A binder for this site on a VapC toxin family PIN domain ribonuclease from Cytophagia has two kinds of chemistry to satisfy. The surface is largely helical, with leucines and phenylalanines lying close to acidic side chains. Covering the oily groups is generally favorable, but burying a carboxylate costs energy unless something replaces its hydrogen bonds to water.

The target sequence: MSARFEINGVELVVDTNVLINLAEGKPGLDQYVNGNRLYVSSITEIELLGWYKITKEQVAFFTLLLSDCKIVGLKSEVKKLAIGLKQKQKVRLPDAIIAATSLYLDLPLVTYDSGFEKIKNENLILLS

The starting binder, a 123-residue nanobody: QVQLVESGGGLVQAGGSLRLSCAASGFTFSYAHIGWYRQAPGKEREFVAAISWRSGSTYYADSVKGRFTISRDNAKNTVYLQMNSLKPEDTAVYYCAVIRVSSGGPHNFETYWGQGTQVTVSS

Predicted starting complex, target first:
């Protein structure tokens, strides 16, 4: 395939750790994210920007990183799905909201966290 | 080794324009964010503008929005800051910077600064 014909049109939900590893330049992530539209939960926005000791440089960096993504808020439907997930199995609140965002959008979730495997019926892309 | 070399500074009349360049080398650009910062005498360094190397998305400080434009040339590993409608309060040393997240989490940052280029806007 020539370098001119990237794979496009795939929409993916990524969790906070995948976004951080992308920002680090971790090898092997480009194939999942290049040419694709990335969605993140507002949980990811809070986790990145909400650090007590965050500097102005870090704010600028994460603001720009997040501008490359579509941020999905904690809408009524996402909240309802997250509540249901927490009622069905033991899952931490941030993970429930991220998984609910993937379910709400009906999009694959890309993550390094195998803990998402217990949530049924997602197009889970588990990275190692 | 990361190297950042700024150029294009100088003396300009208020209302004038300057274009700054930052030639960058010594790192992988795929996921770097490159920005411009400035420091006036006796003041703290402040953010001016940044651009995502991957997407070309831009972010501006309110004080320069509409007057300054950041752009990139990935083939030349160069970032530009086009500064229009310059004001005396834009007088500062302008620094190019690369900020990377390093291993150990999202708050473990490395910042690489250029040596700076002086911009002086006379009234």
């Amino acid at each position: 395939m020539s370098a001119r014909f990237e794979i496009n049109g795939v929409e993916l939900v990524v969790d906070t750790n995948v976004l951080i590893n992308l920002a680090e330049g971790k090898p092997g992530l480009d194939q999942y994210v290049n040419g694709n539209r990335l969605y993140v939960s507002s949980i990811t926005e809070i986790e990145l920007l909400g650090w007590y000791k965050i500097t102005k440089e870090q704010v600028a960096f994460f603001t720009l990183l997040l501008s490359d993504c579509k941020i999905v808020g904690l809408k009524s439907e996402v909240k309802k799905l997250a509540i249901g997930l927490k009622q069905k199995q033991k899952v931490r609140l941030p993970d429930a909201i991220i998984a609910a965002t993937s379910l709400y959008l009906d999009l694959p979730l890309v993550t390094y966290d195998s803990g998402f495997e217990k949530i049924k019926n997602e197009n889970l892309i588990l990275l190692s | 080794q990361v190297q950042l070399v700024e150029s294009g500074g100088g003396l300009v009349q208020a209302g004038g324009s300057l274009r700054l360049s930052c030639a960058a080398s010594g790192f992988t650009f795929s996921y770097a964010h490159i920005g411009w910062y400035r420091q006036a005498p006796g003041k703290e360094r402040e953010f001016v503008a940044a651009i995502s190397w991957r997407s070309g998305s831009t972010y501006y400080a309110d004080s320069v929005k509409g007057r300054f434009t950041i752009s990139r040339d990935n083939a030349k590993n160069t970032v530009y800051l086009q500064m229009n409608s310059l004001k005396p309060e834009d007088t500062a040393v302008y620094y190019c910077a690369v900020i990377r997240v390093s291993s150990g989490g999202p708050h473990n940052f490395e910042t690489y600064w250029g040596q700076g280029t002086q911009v002086t806007v006379s009234s």

Residues are numbered sequentially along each chain, without an antibody numbering scheme. Every structure and binding effect described here was predicted by computer rather than measured in a lab.

At the start, the binder's H33, I99, V101 and F109 gathered around the target's F61, while its S52 and S55 hydrogen-bonded to the target's D68. A script chose the mutations, and each mutant was compared with the parent sequence, meaning the best design up to that point.

S55T+Y59E+S103E left predicted binding essentially unchanged. In CDR2, threonine kept the hydrogen bond to the target's D68 and added some packing, while E59 gave up most of the tyrosine's contact with the target's A60, T63 and L64. Position 103 in CDR3 only grazed the target either way. Small effects may have canceled, and the parent sequence stayed.

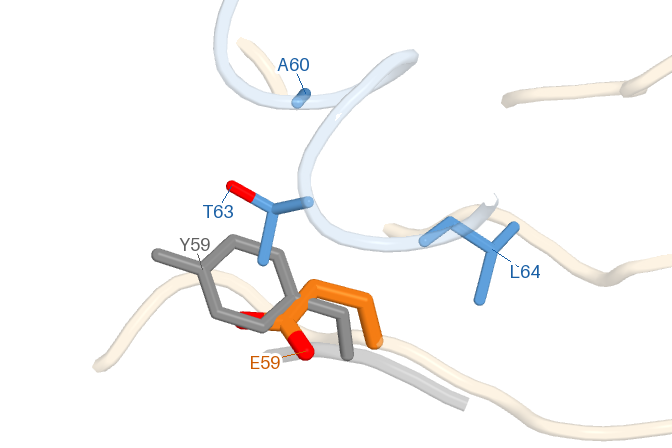
Y59E beside the target's A60, T63 and L64, with the old side chain in gray, the new one in orange and target residues in blue. The close-ups each come from a single predicted structure, whose polar contacts are dashed; some don't hold up in repeat predictions, and the text doesn't count them.

With S52R, the modelled interaction got weaker. The CDR2 serine had hydrogen-bonded to the target's D68, and arginine might seem a natural partner for that acid. The mutant had no reliable pose, however, so crowding by the longer side chain is only a guess.

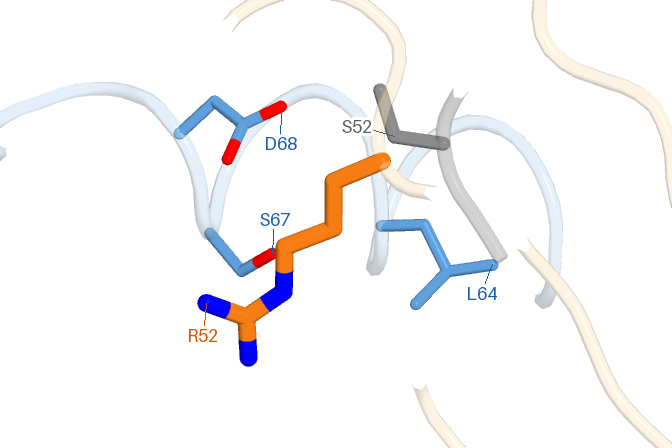
S52R with the target's L64, S67 and D68.

F109L brought a predicted gain and became the parent sequence. This CDR3 phenylalanine had rested against the target's Q58, F61 and F62. Leucine kept the first two contacts, and a backbone hydrogen bond appeared between the binder's V101 and the target's A23. A smaller hydrophobic side chain may have let the loop settle more closely.

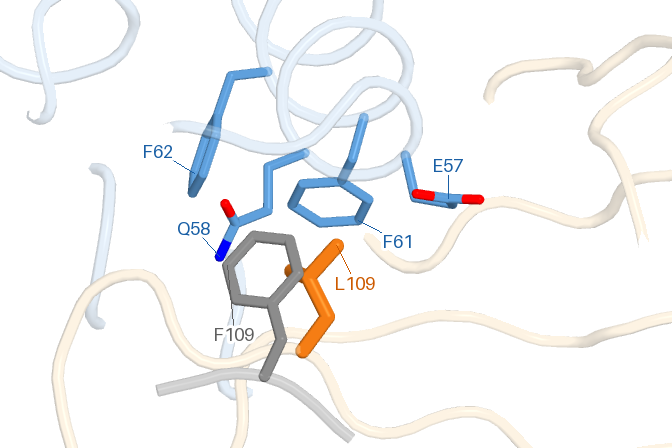
F109L with the target's E57, Q58, F61 and F62.

S57N improved predicted binding and was carried forward too. The CDR2 serine had hardly reached the target, whereas asparagine lay against the target's S67 and hydrogen-bonded to both its side chain and its backbone. The amide's extra reach probably outweighed the loss of a bond from the binder's R54 to the backbone of the target's V33.

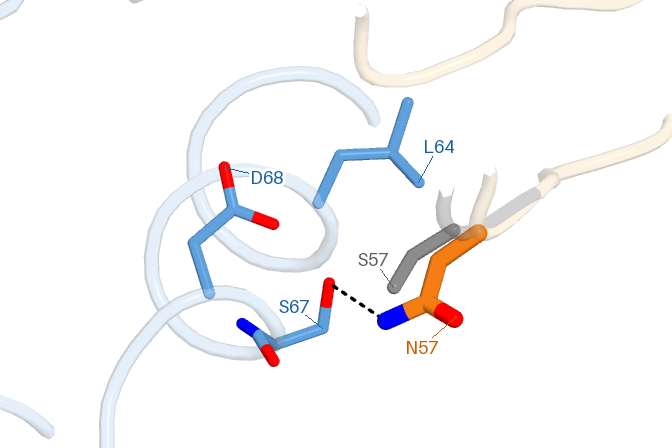
S57N near the target's L64, S67 and D68.

V101T made no appreciable difference to predicted binding and was not kept. Threonine resembles valine in shape, and it preserved this CDR3 position's packing on the target's A23, F61 and F62 while adding hydrogen bonds to the backbone of I20 and E24. Those bonds may merely have repaid the cost of stripping water from the hydroxyl.

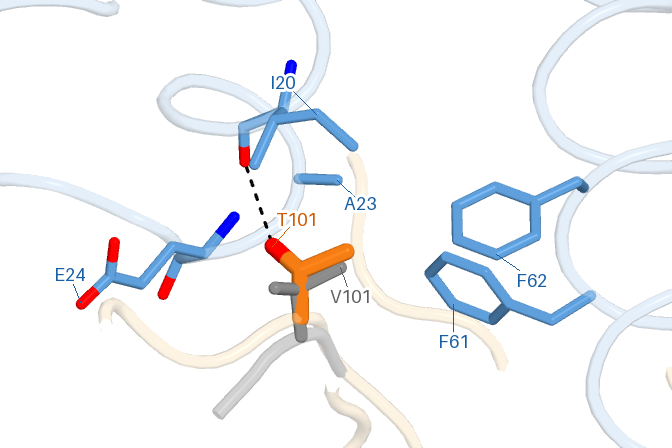
V101T among the target's I20, A23, E24, F61 and F62.

T58R+V101N+P106Y produced a large predicted loss. The pose shifted, and N101 bonded to the target's E24 but lost valine's contacts with A23, F61 and F62. Position 106 in CDR3 moved from the target's I20 to T16 and E47, while position 58 in CDR2 remained peripheral. Leaving the phenylalanines could have been costly, though no single mutation can be blamed.

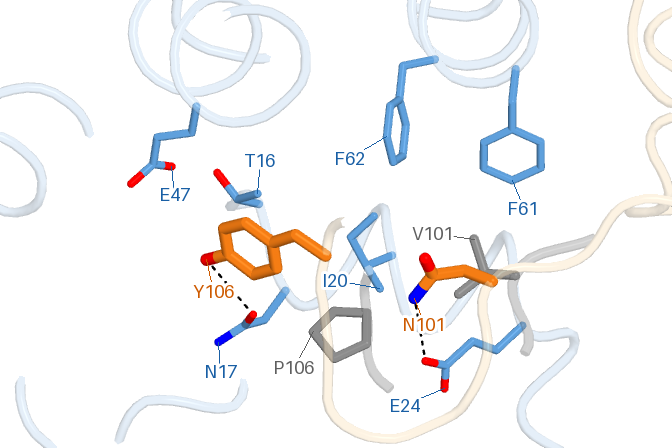
V101N and P106Y with target residues including T16, I20, E24, E47, F61 and F62.

After Y31F, predicted binding was about the same. The CDR1 tyrosine had touched the target's L22 and V33, and without the hydroxyl the ring met L19, L22, L38, L65 and D68. Elsewhere, the binder's R54 regained its bond to the target's V33, but framework residue Y37 lost the target's E57. Either ring seemed acceptable, and tyrosine stayed.

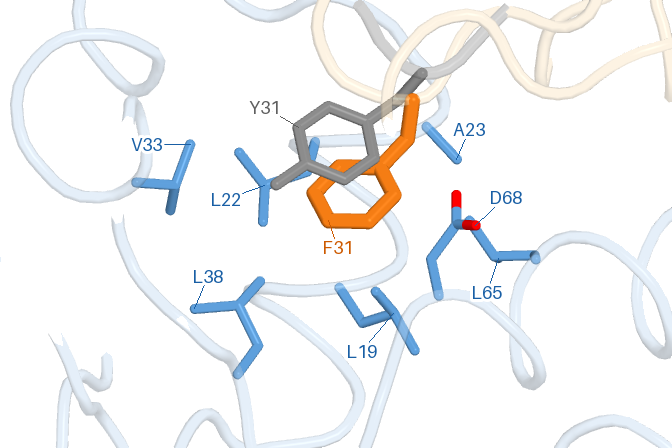
Y31F with target residues including L19, L22, V33, L38, L65 and D68.

The reversion L109F reduced predicted binding. Phenylalanine recovered its contact with the target's F62, but the backbone bond between the binder's V101 and the target's A23 disappeared. This mirrored the earlier result and supported the idea that the fit of the loop mattered more than one additional contact.

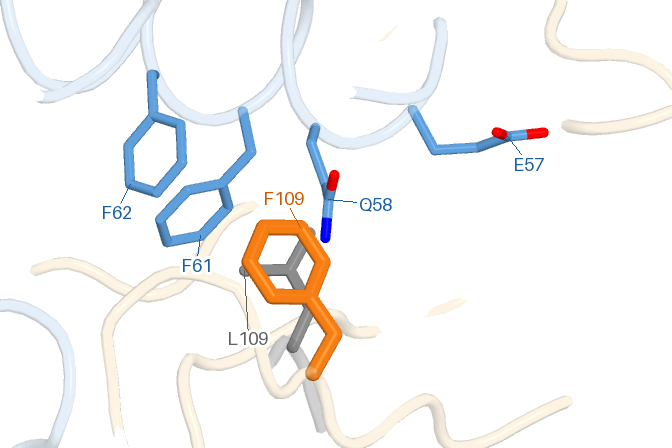
L109F beside the target's E57, Q58, F61 and F62.

T58D gave a predicted loss. Both threonine and aspartate only brushed the target's L64 from CDR2, so the contacts do not explain the result.

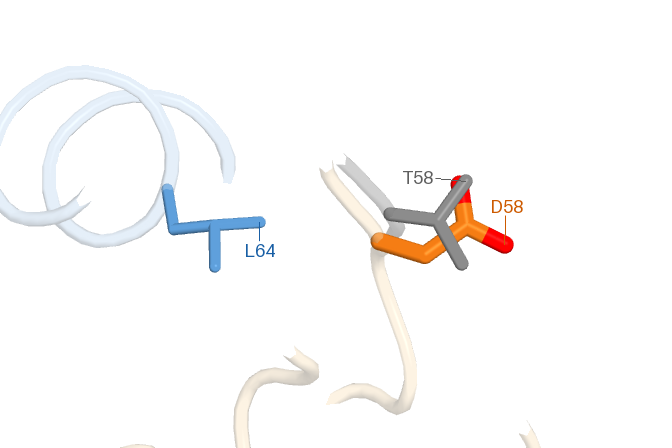
T58D and the target's L64.

S52R, tried again on the parent sequence that now held L109 and N57, made the modelled interaction much weaker. Once more, replacing the serine that bonded to the target's D68 left no dependable pose to interpret.

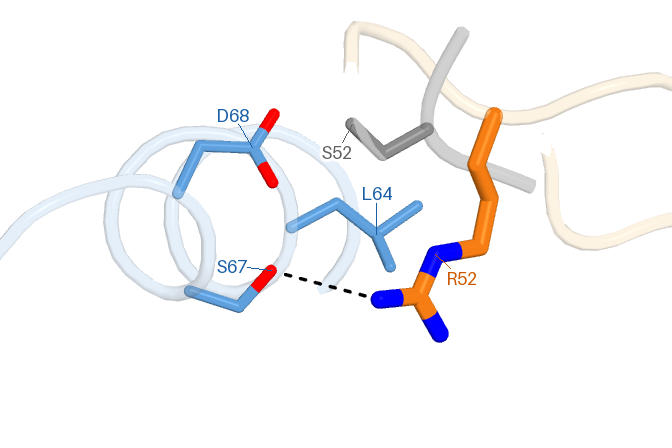
S52R near the target's L64, S67 and D68.

R54F sharply reduced predicted binding. The CDR2 arginine had lain against the target's D68 and hydrogen-bonded to the backbone of N36. Phenylalanine touched D68 and V33, but it can neither donate that bond nor offset a nearby negative charge, which plausibly explains the drop. The binder's Y37 and Y59 also lost contacts.

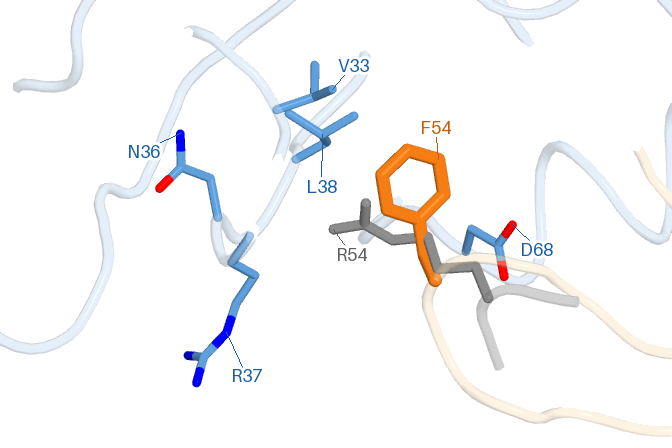
R54F with the target's V33, N36, R37, L38 and D68.

For S30G+Y31Q+L109A, the predicted loss was large. In CDR1, G30 lost the serine's faint contact and Q31 only skimmed the target's L22 and A23. In CDR3, A109 no longer reached the target's F61, and the binder's N57 also lost a bond to the target's S67. Removing two sizable packing groups is a likely cause, though their effects cannot be separated.

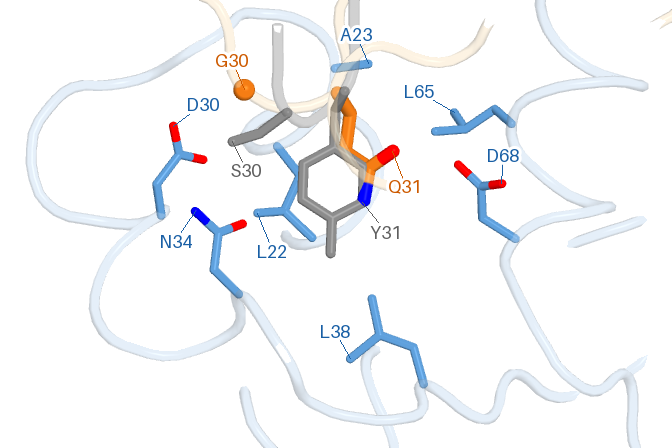
Y31Q and S30G with target residues including L22, A23, D30 and L65.

I51P weakened the modelled interaction greatly. The isoleucine had made only glancing contact with the target's L64, and proline made no consistent contact. The pose changed, pulling the binder's Y31 off the target's L22 and V33. Proline restricts the backbone and lacks an amide hydrogen, so it probably distorted the base of CDR2.

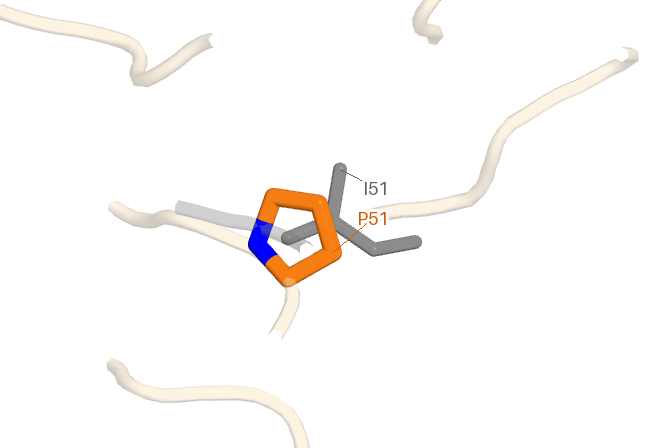
I51P, with the old binder laid onto the new pose and no target residue near enough to draw.

H33V+I99S+V101T strengthened the modelled interaction and became the parent sequence. In CDR1, the binder's V33 kept histidine's packing on the target's F61 and L64, while Y31 took over the contact with L65. In CDR3, S99 still touched F61, T101 bonded to the backbone of the target's I20 and E24, and R100 came to rest on E24. Since V101T alone had been neutral, the gain apparently needed at least one of the other mutations, perhaps because smaller side chains fitted better around F61.

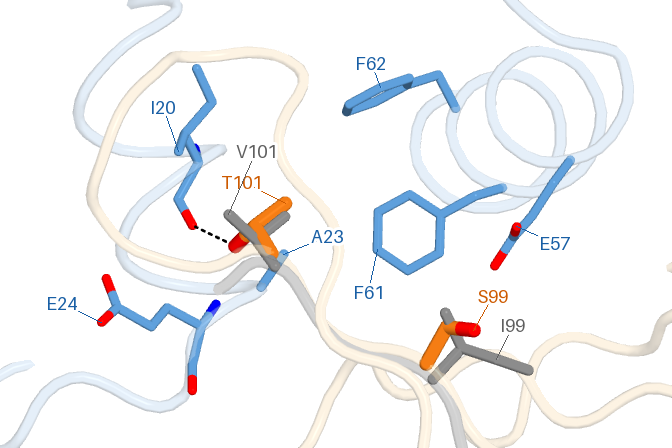
V101T and I99S with the target's I20, A23, E24, E57, F61 and F62.

S52E caused a steep fall in predicted binding. Glutamate replaced the serine bonded to the target's D68, and no trustworthy pose emerged. Charge repulsion is possible, but arginine had also lost here, so a need for a small, neutral side chain fits both substitutions better.

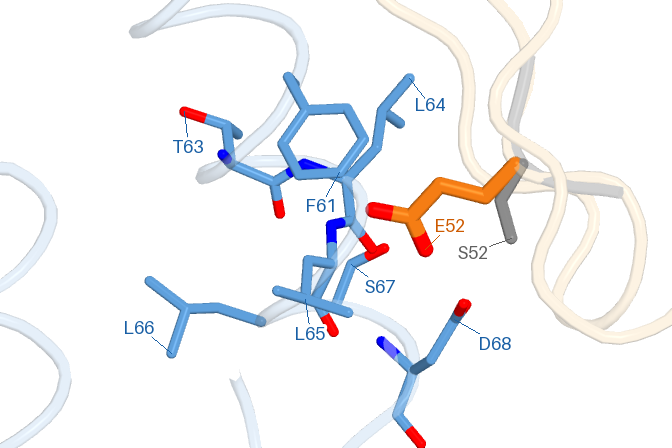
S52E laid onto the earlier design's pose, with target residues including L64, S67 and D68.

N57F+Y59R+S99E left predicted binding greatly reduced. F57 still touched the target's S67 but lost asparagine's hydrogen bonds, and R59 gave up most of the tyrosine's packing. E99 put a charge against the target's F61, and framework residues Y37 and F47 lost their contacts. Any of these could have contributed, although losing Y59 had been tolerated in an earlier combination.

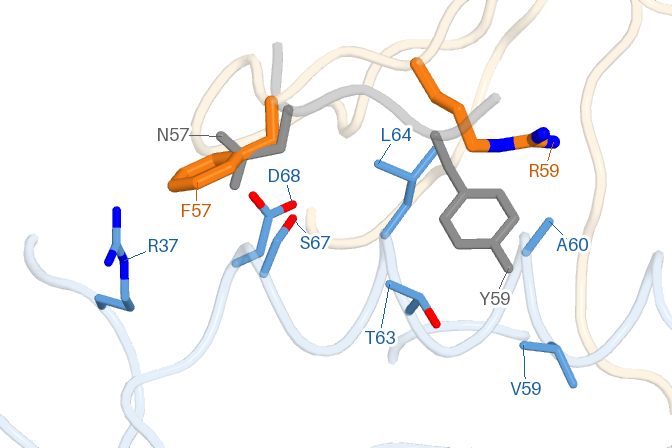
N57F and Y59R with target residues including A60, T63, L64, S67 and D68.

R100L led to a large predicted loss. The CDR3 arginine had packed against the target's E24 and hydrogen-bonded to its backbone, whereas leucine scarcely reached A23 or E24. The binder's T101 also lost the target's F62, despite gaining a backbone bond to A23. Arginine's length and positive charge probably suited this acidic spot.

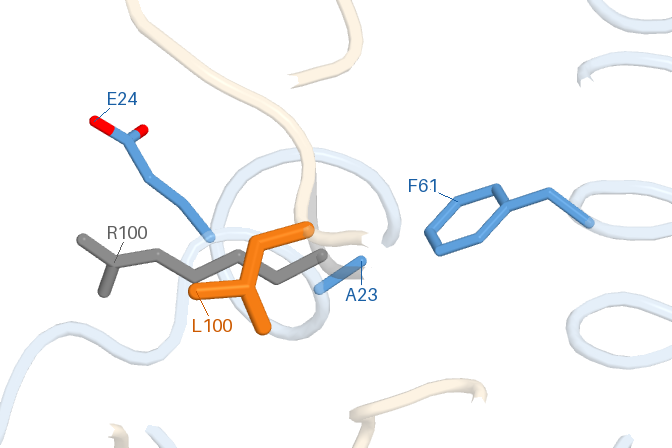
R100L beside the target's A23, E24 and F61.

With L109K, the modelled interaction became far weaker. Leucine had packed on the target's E57, Q58 and F61, but lysine held no stable contact, even with an acid nearby. Its charged tip may have favored water over the aromatic surface.

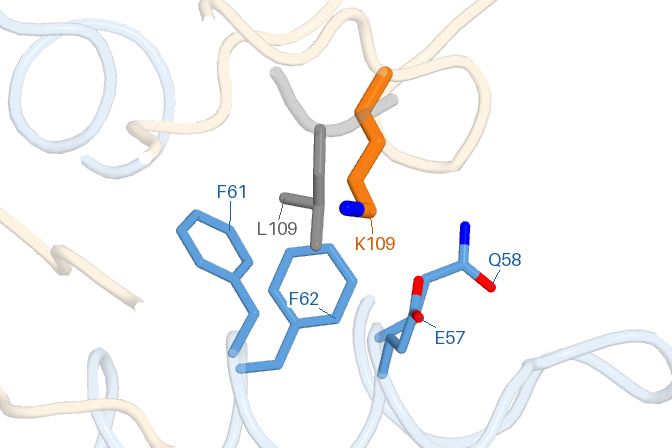
L109K with the target's E57, Q58, F61 and F62.

The best design overall carried H33V+S57N+I99S+V101T+F109L, and its predicted binding was much stronger than that of the starting nanobody, with a confidently modelled interface.

Its sequence: QVQLVESGGGLVQAGGSLRLSCAASGFTFSYAVIGWYRQAPGKEREFVAAISWRSGNTYYADSVKGRFTISRDNAKNTVYLQMNSLKPEDTAVYYCAVSRTSSGGPHNLETYWGQGTQVTVSS

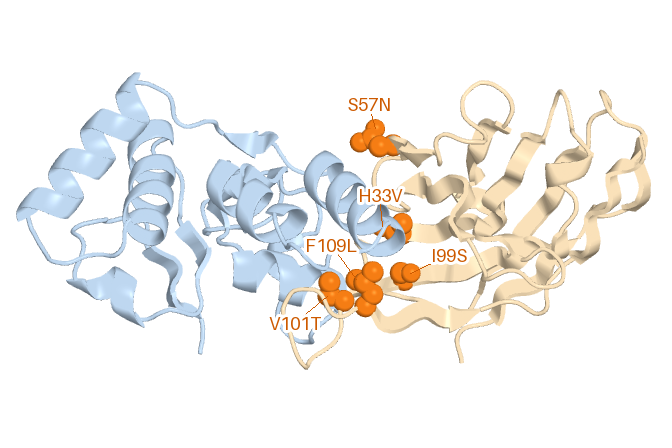
The final complex, with the target in pale blue, the binder in pale orange and the side chains that differ from the start as orange spheres.

For this target, the predictions favor compact side chains around its F61 and F62. That meant leucine at binder position 109, valine or threonine at 101, and V33 with S99, a pair tested only together and alongside T101. An aromatic ring at binder position 31 suited the leucine-rich patch around the target's L22.

At the polar edges, the predictions favor hydrogen-bond donors of the appropriate length: the binder's S52 and a hydroxyl at 55 for the target's D68, N57 for its S67, and arginines at 54 and 100 beside its D68 and E24. They argue against long charged residues at 52, hydrophobic replacements for those arginines, proline at 51, aspartate at 58, and lysine or phenylalanine at 109.